# Editing a nanobody against a DUF1033 protein

A tryptophan sits in a loop of our target, a DUF1033 family protein from Bacillaceae, offering a broad, flat ring for a binder to lean against. A valine and a phenylalanine keep it company, and the rest of the site is rich in acidic side chains. The binder is a 113-residue nanobody. All the structures and binding effects here come from computation, and none has been measured.

Target sequence: MENNWKVIITKSDVEPWWFFENWEEDIEKQWTCPTKEEAVEKFIEELKICKEKYPSIKHKNFTTVAFWNPEEIEFCVACDDDLQIYHGLILMENEKPLLIEGENSLLLEIQKLLKG

Starting nanobody: EVQLVESGGGVVQPGGSLRLSCVASRITFKLYYIAWYRQTPGNQRDWLATIFARRGEAYADSVKGRFTVSRDNAKNTVYLQMNSLRPEDTALYYCRDEMTDYWGQGTLVTVSS

Numbering runs sequentially along each chain, with no antibody scheme applied. At the start, the nanobody's Trp47, Phe52 and Ala58 gather around the target's Trp18, while its Arg54 and Arg55 pair with the target's Asp13. Every edit is to the nanobody, and each candidate is built from and compared with the template, meaning the best design so far.

## Arg54Val and Arg55Leu

Introduced into this binder, Arg54Val and Arg55Leu are a large predicted setback for binding. Both CDR2 arginines form salt bridges with target Asp13, and Arg55 also reaches target Asp26 and Ser12. Valine and leucine offer neither charge nor side-chain hydrogen bonds, which may be why the candidate finds no reliable pose. The template stays.

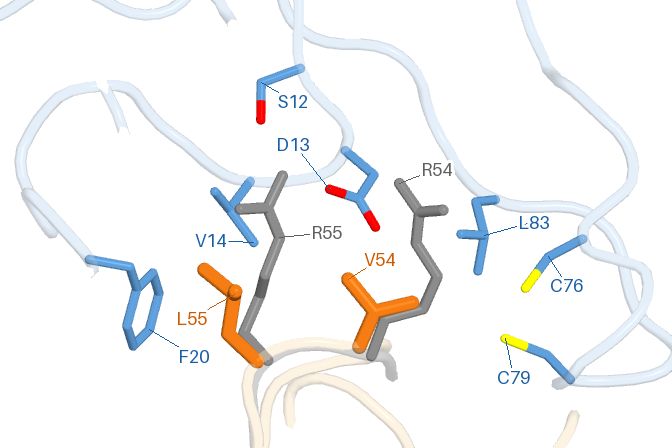
Arg54Val and Arg55Leu laid onto the template's pose near target Asp13, Phe20 and Leu83, with old side chains gray, new ones orange and target residues blue. In every panel, a dashed line is a polar contact in that particular model; the text counts only contacts that most of the models share.

## Lys30His and Tyr32His

Against the template, Lys30His with Tyr32His likely loses on binding by a wide margin. In CDR1, Lys30 rests against target Asp81 and Tyr32 grazes target Cys79. The candidate cannot be placed with confidence, perhaps because a short, mostly neutral histidine is a poor substitute for lysine beside an acid. Neither edit is kept.

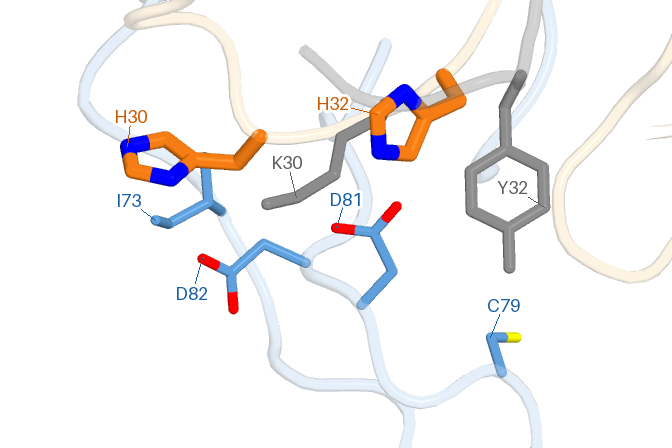
Lys30His and Tyr32His with target Cys79, Asp81 and Asp82.

## Tyr33Val and Arg55Pro

There is reason to expect that Tyr33Val and Arg55Pro make binding much weaker. Tyr33 hydrogen-bonds to the backbone of target Asp13, which a valine side chain cannot do. Proline removes Arg55's charge and may also distort CDR2. No convincing complex emerges, and both edits are dropped.

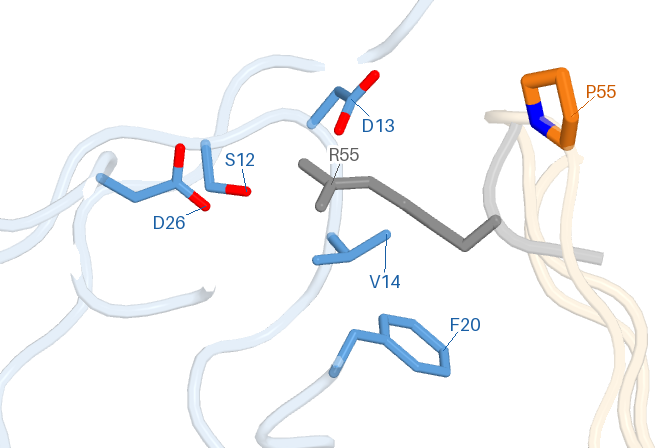
Arg55Pro with target Ser12, Asp13, Phe20 and Asp26.

## Tyr32Gln and Tyr33Asp

The Tyr32Gln, Tyr33Asp variant shows sharply reduced binding in the prediction. Tyr32 contributes little contact, but Tyr33 lies against target Val14, between the acids Asp13 and Glu15. An aspartate there plausibly meets repulsion, though the pose is too uncertain to confirm it. The template stands.

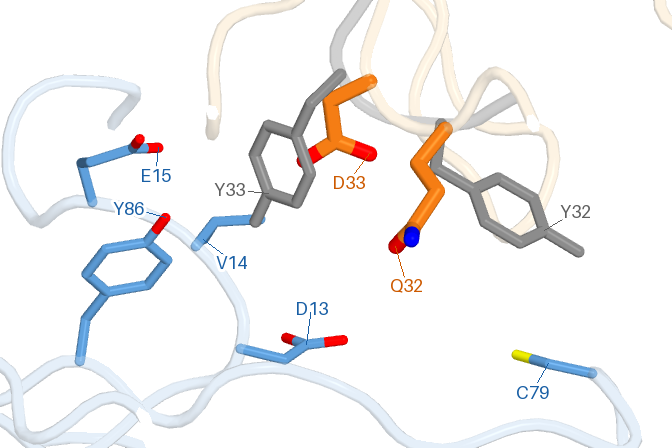
Tyr32Gln and Tyr33Asp laid onto the template's pose near target Asp13, Val14, Glu15 and Cys79.

## Tyr33Gln and Glu98Asp

In this binder, Tyr33Gln and Glu98Asp are a predicted improvement for binding. Gln33 trades the tyrosine's contacts for a hydrogen bond to target Glu15, and a neutral amide is a natural partner for a carboxylate. In CDR3, Glu98 has no steady contact, whereas Asp98 just reaches target Lys58. The binder's Met99 also gains contact with target Trp68. The credit can't be divided, and both edits enter the template.

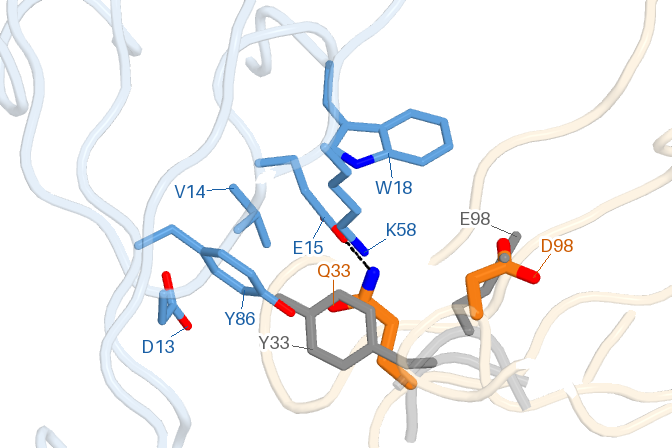
Tyr33Gln and Glu98Asp with target Asp13, Val14, Glu15 and Lys58.

## Thr50Trp and Asp98Tyr

Thr50Trp with Asp98Tyr likely loses heavily to the template on binding. Thr50 skims target Trp18, and Asp98 skims target Lys58. Both replacements are bulky rings that may not fit, although without a trustworthy pose that remains a guess. Neither goes forward.

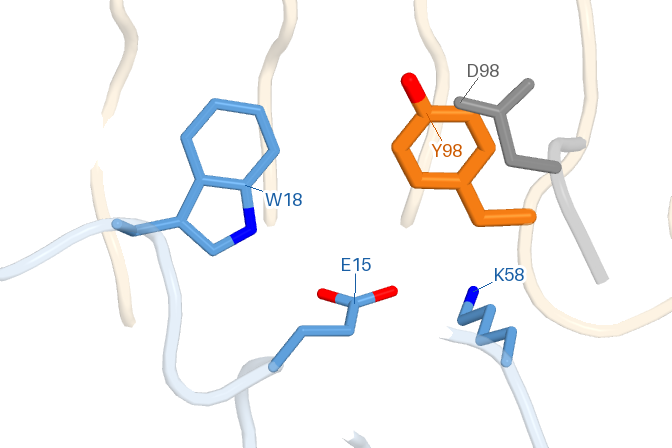
Asp98Tyr laid onto the template's pose near target Glu15, Trp18 and Lys58.

## Ala53Val and Ala58Arg

We can expect Ala53Val and Ala58Arg to make binding much stronger. In CDR2, Ala53 hardly reaches target Cys79 and Leu83, while the larger valine settles against Leu83 and Asp81. The binder's Ala58 meets only target Trp18, but arginine's long side chain extends to Phe20 too. Nearby, Thr50 closes in on target Trp18 and Arg54 on target Cys79. The edits seem to fill spare room, and both join the template.

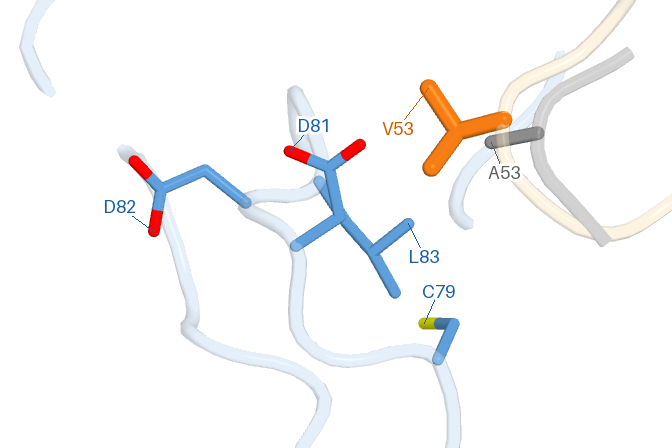
Ala53Val with target Cys79, Asp81, Asp82 and Leu83.

## Phe29Tyr and Tyr32Gly

The Phe29Tyr, Tyr32Gly variant shows improved predicted binding. Position 29 makes no steady target contact with either ring. Tyr32, which in this template leans on target Asp82, gives way to a glycine whose backbone hydrogen-bonds to target Asp81. Losing the side chain may let CDR1 sit closer. Lys30 exchanges a salt bridge with target Asp81 for snug contact with Asp81 and Asp82, and Val53 reaches target Cys79. This becomes the template.

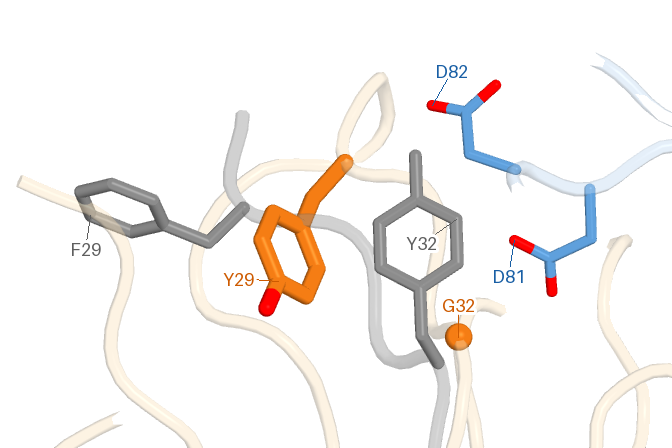
Phe29Tyr and Tyr32Gly with target Asp81 and Asp82.

## Gln33Asp and Arg58Ile

Introduced together, Gln33Asp and Arg58Ile are a major setback for predicted binding. Asp33 loses the hydrogen bond to target Glu15 and only brushes Asp13, again putting an acid among acids. Ile58 keeps target Trp18 but loses Phe20, and Gly32's backbone bond disappears. New salt bridges, from Lys30 to target Asp81 and from Asp98 to target Lys58, apparently don't compensate. The template is unchanged.

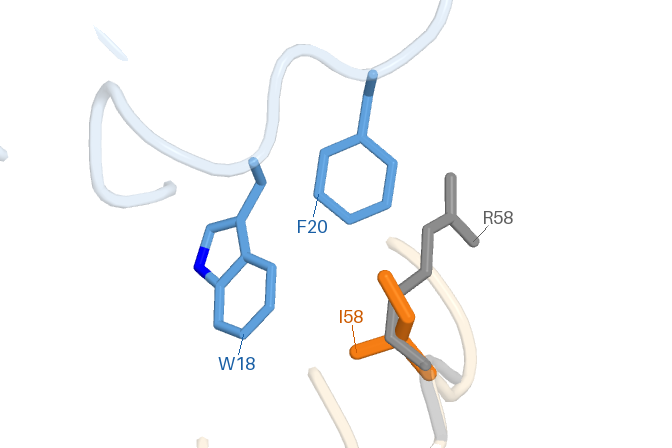
Arg58Ile with target Trp18 and Phe20.

## Phe52Tyr and Asp98Glu

Against the template, Phe52Tyr with Asp98Glu likely loses badly on binding. Phe52 in CDR2 nestles among target Val14, Trp18 and Phe20, where an added hydroxyl could be hard to accommodate. Asp98, whose backbone now hydrogen-bonds to target Lys58, grows by one carbon. The model settles on no dependable arrangement, and the pair is set aside.

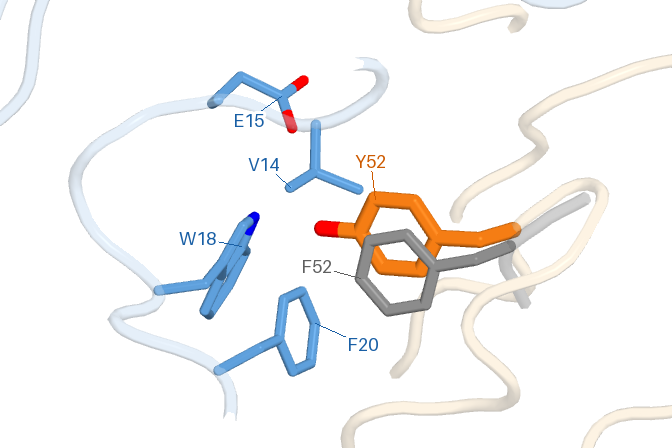
Phe52Tyr with target Val14, Glu15, Trp18 and Phe20.

## Leu31Val and Arg58Val

There is reason to expect that Leu31Val and Arg58Val make binding neither stronger nor weaker. Position 31 just grazes target Asp81 either way. Val58 touches both target Trp18 and Phe20, as arginine does, which suggests that covering these rings matters more than charge. The contacts don't explain why valine manages this when isoleucine doesn't. The template keeps its place.

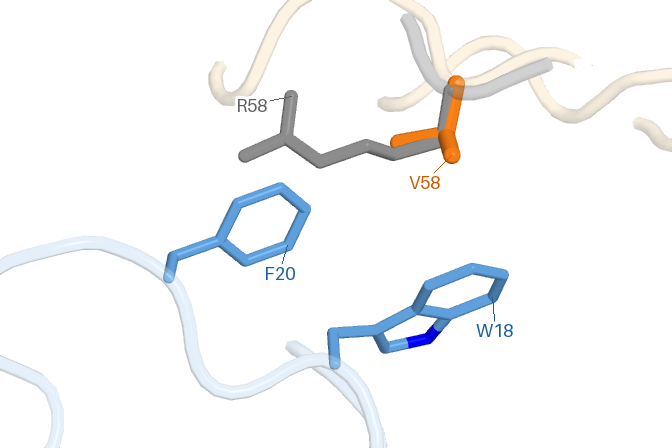
Arg58Val with target Trp18 and Phe20.

## Gly32Tyr and Asp98Glu

The Gly32Tyr, Asp98Glu variant shows reduced binding in the model. Tyr32 touches target Asp81 and hydrogen-bonds to Asp82, but the glycine's backbone bond is gone, as is the salt bridge from framework Arg71 to target Asp81. Glu98 keeps its backbone bond to target Lys58 while bringing its negative charge close to target Glu15. Either change could be the cost, and neither is retained.

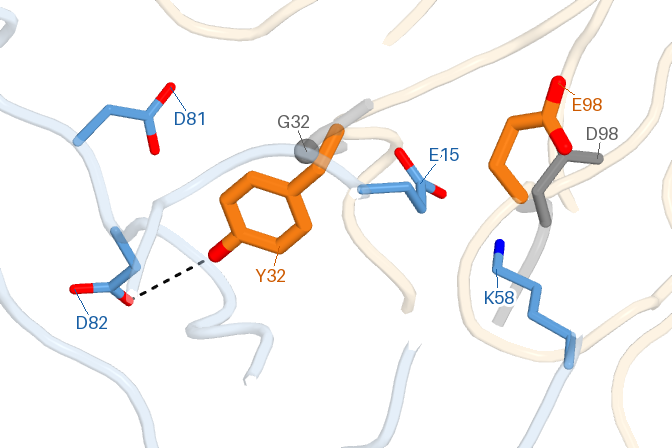
Gly32Tyr and Asp98Glu with target Glu15, Lys58, Asp81 and Asp82.

## Leu31Trp and Phe52Lys

Placed in this binder, Leu31Trp and Phe52Lys are a large computed setback for binding. Tryptophan adds bulk where leucine only skirts target Asp81. Lysine puts a charge where Phe52's ring meets target Val14, Trp18 and Phe20, a likely mismatch even on an acidic target. No credible pose results, so the template stays.

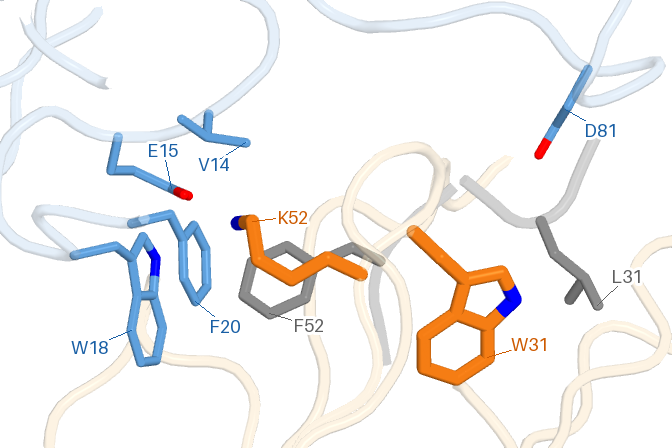
Leu31Trp and Phe52Lys with target Val14, Trp18, Phe20 and Asp81.

## Phe52Tyr and Arg58Asn

Phe52Tyr with Arg58Asn likely falls far behind the template on binding. Both original side chains lie against target Trp18 and Phe20, and the edits bring a hydroxyl and a short polar amide to that greasy surface. This may explain why the candidate has no well-defined placement. Both are discarded.

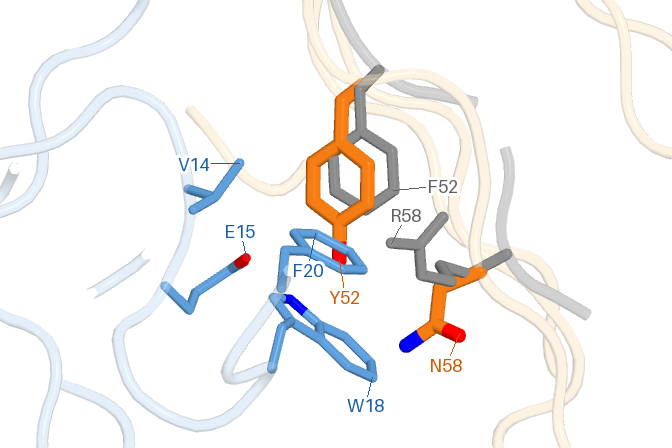
Phe52Tyr and Arg58Asn with target Val14, Trp18 and Phe20.

## Val53Ala and Met99Leu

Val53Ala and Met99Leu can be expected to make binding weaker. Ala53 keeps target Asp81 but loses Cys79 and Leu83. In CDR3, Leu99 holds on to target Gln84 but no longer reaches Trp68. Framework Asn73 also loses its hydrogen bond to target Asp81. Both shorter side chains seem to leave gaps, and the template keeps valine and methionine.

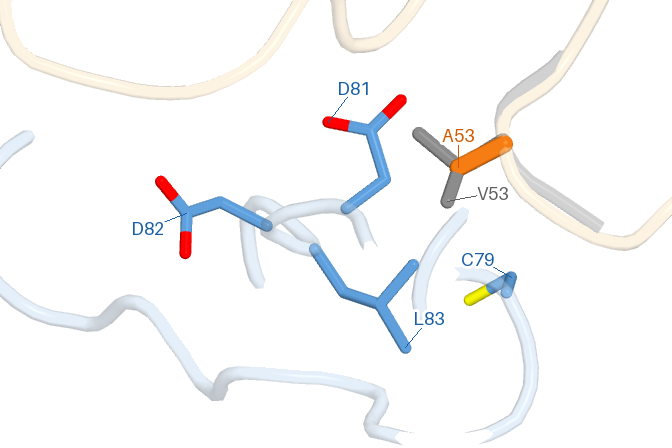
Val53Ala with target Cys79, Asp81, Asp82 and Leu83.

## Arg55Lys and Asp98Leu

The Arg55Lys, Asp98Leu variant shows greatly reduced predicted binding. Lys55 still lies along target Val14 and Phe20, but despite its charge it loses the salt bridge to Asp13. Arginine's reach and forked tip may be what count. Leu98 preserves the backbone bond to target Lys58, while Gly32 and Arg71 lose their bonds to target Asp81. Neither edit carries forward.

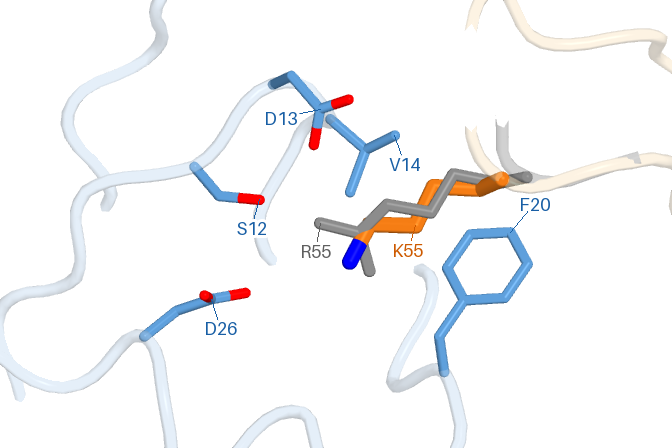
Arg55Lys with target Asp13, Val14, Phe20 and Asp26.

## Arg55Met and Asp98Arg

Introduced into this binder, Arg55Met and Asp98Arg are a severe predicted setback for binding. Methionine could mimic arginine's greasy stem but cannot form a salt bridge with target Asp13, and Arg98 may place a positive charge near target Lys58. The pose is unresolved, leaving both explanations tentative. The template holds.

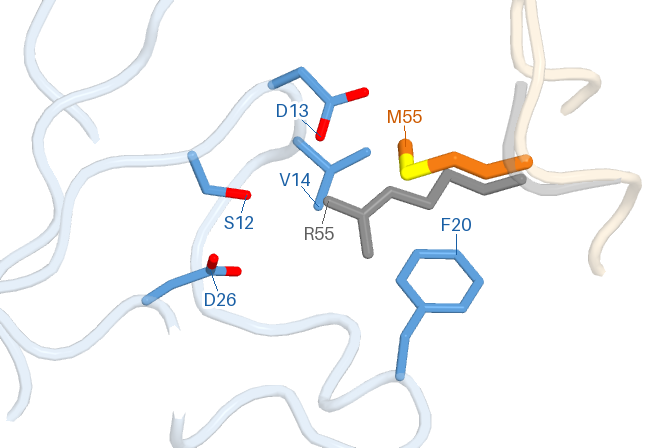
Arg55Met laid onto the template's pose near target Asp13, Val14, Phe20 and Asp26.

## Thr50Tyr and Phe52Glu

Against the template, Thr50Tyr with Phe52Glu likely loses on binding by a long way. Thr50 already rests against target Trp18, so tyrosine may crowd it. Glutamate swaps Phe52's ring for an acid facing hydrophobic residues in an already acidic loop. No reliable complex is found, and neither edit is adopted.

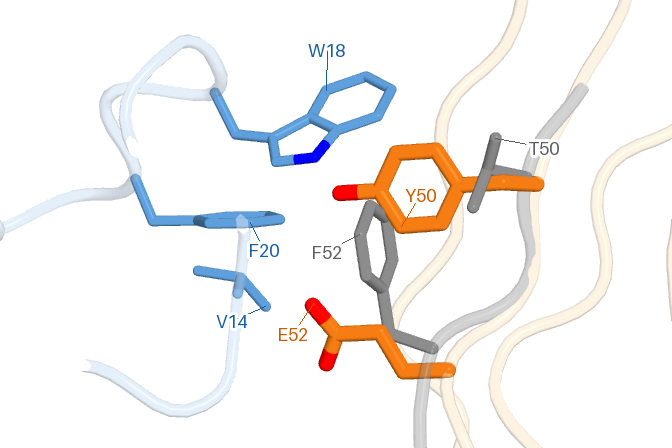
Thr50Tyr and Phe52Glu laid onto the template's pose near target Val14, Trp18 and Phe20.

## What this target wants

The best design overall carries Phe29Tyr, Tyr32Gly, Tyr33Gln, Ala53Val, Ala58Arg and Glu98Asp. It is predicted to bind far better than the start, with a confidently modelled interface.

Final nanobody: EVQLVESGGGVVQPGGSLRLSCVASRITYKLGQIAWYRQTPGNQRDWLATIFVRRGERYADSVKGRFTVSRDNAKNTVYLQMNSLRPEDTALYYCRDDMTDYWGQGTLVTVSS

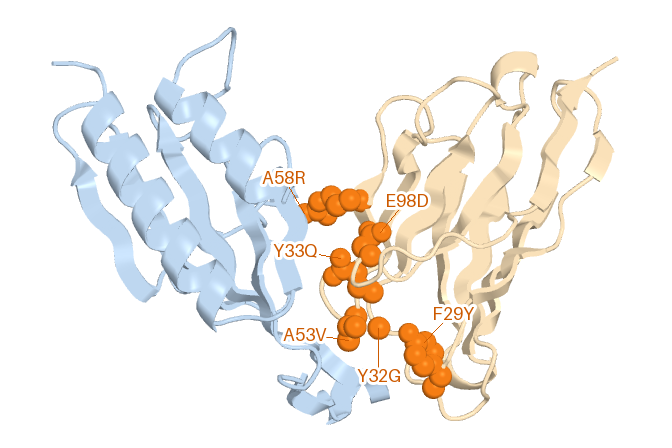
The final complex, with the target pale blue, the binder pale orange and the side chains that differ from the start as orange spheres.

Every candidate changes a pair of residues, so preferences at single positions are inferences. At the target's Val14, Trp18 and Phe20, the predictions favor hydrophobic cover: phenylalanine at binder position 52, supported by Trp47, a small Thr50, and arginine or valine at 58. Beside that patch, they favor arginines at 54 and 55 to pair with target Asp13, and a neutral hydrogen-bond donor, glutamine, at 33 for target Glu15.

Along the target's stretch from Cys79 to Leu83, the predictions favor a close fit from the binder's Gly32 and Val53, with Lys30 and Arg71 answering Asp80 and Asp81, and Asn73 adding hydrogen bonds. In CDR3, they favor a short Asp98 by target Lys58 and a long, flexible Met99 against target Trp68 and Gln84.

The things to avoid, as the predictions have it, are an acid at binder position 33, large rings at 50, polar or charged groups at 52, and giving up Arg55, even for lysine.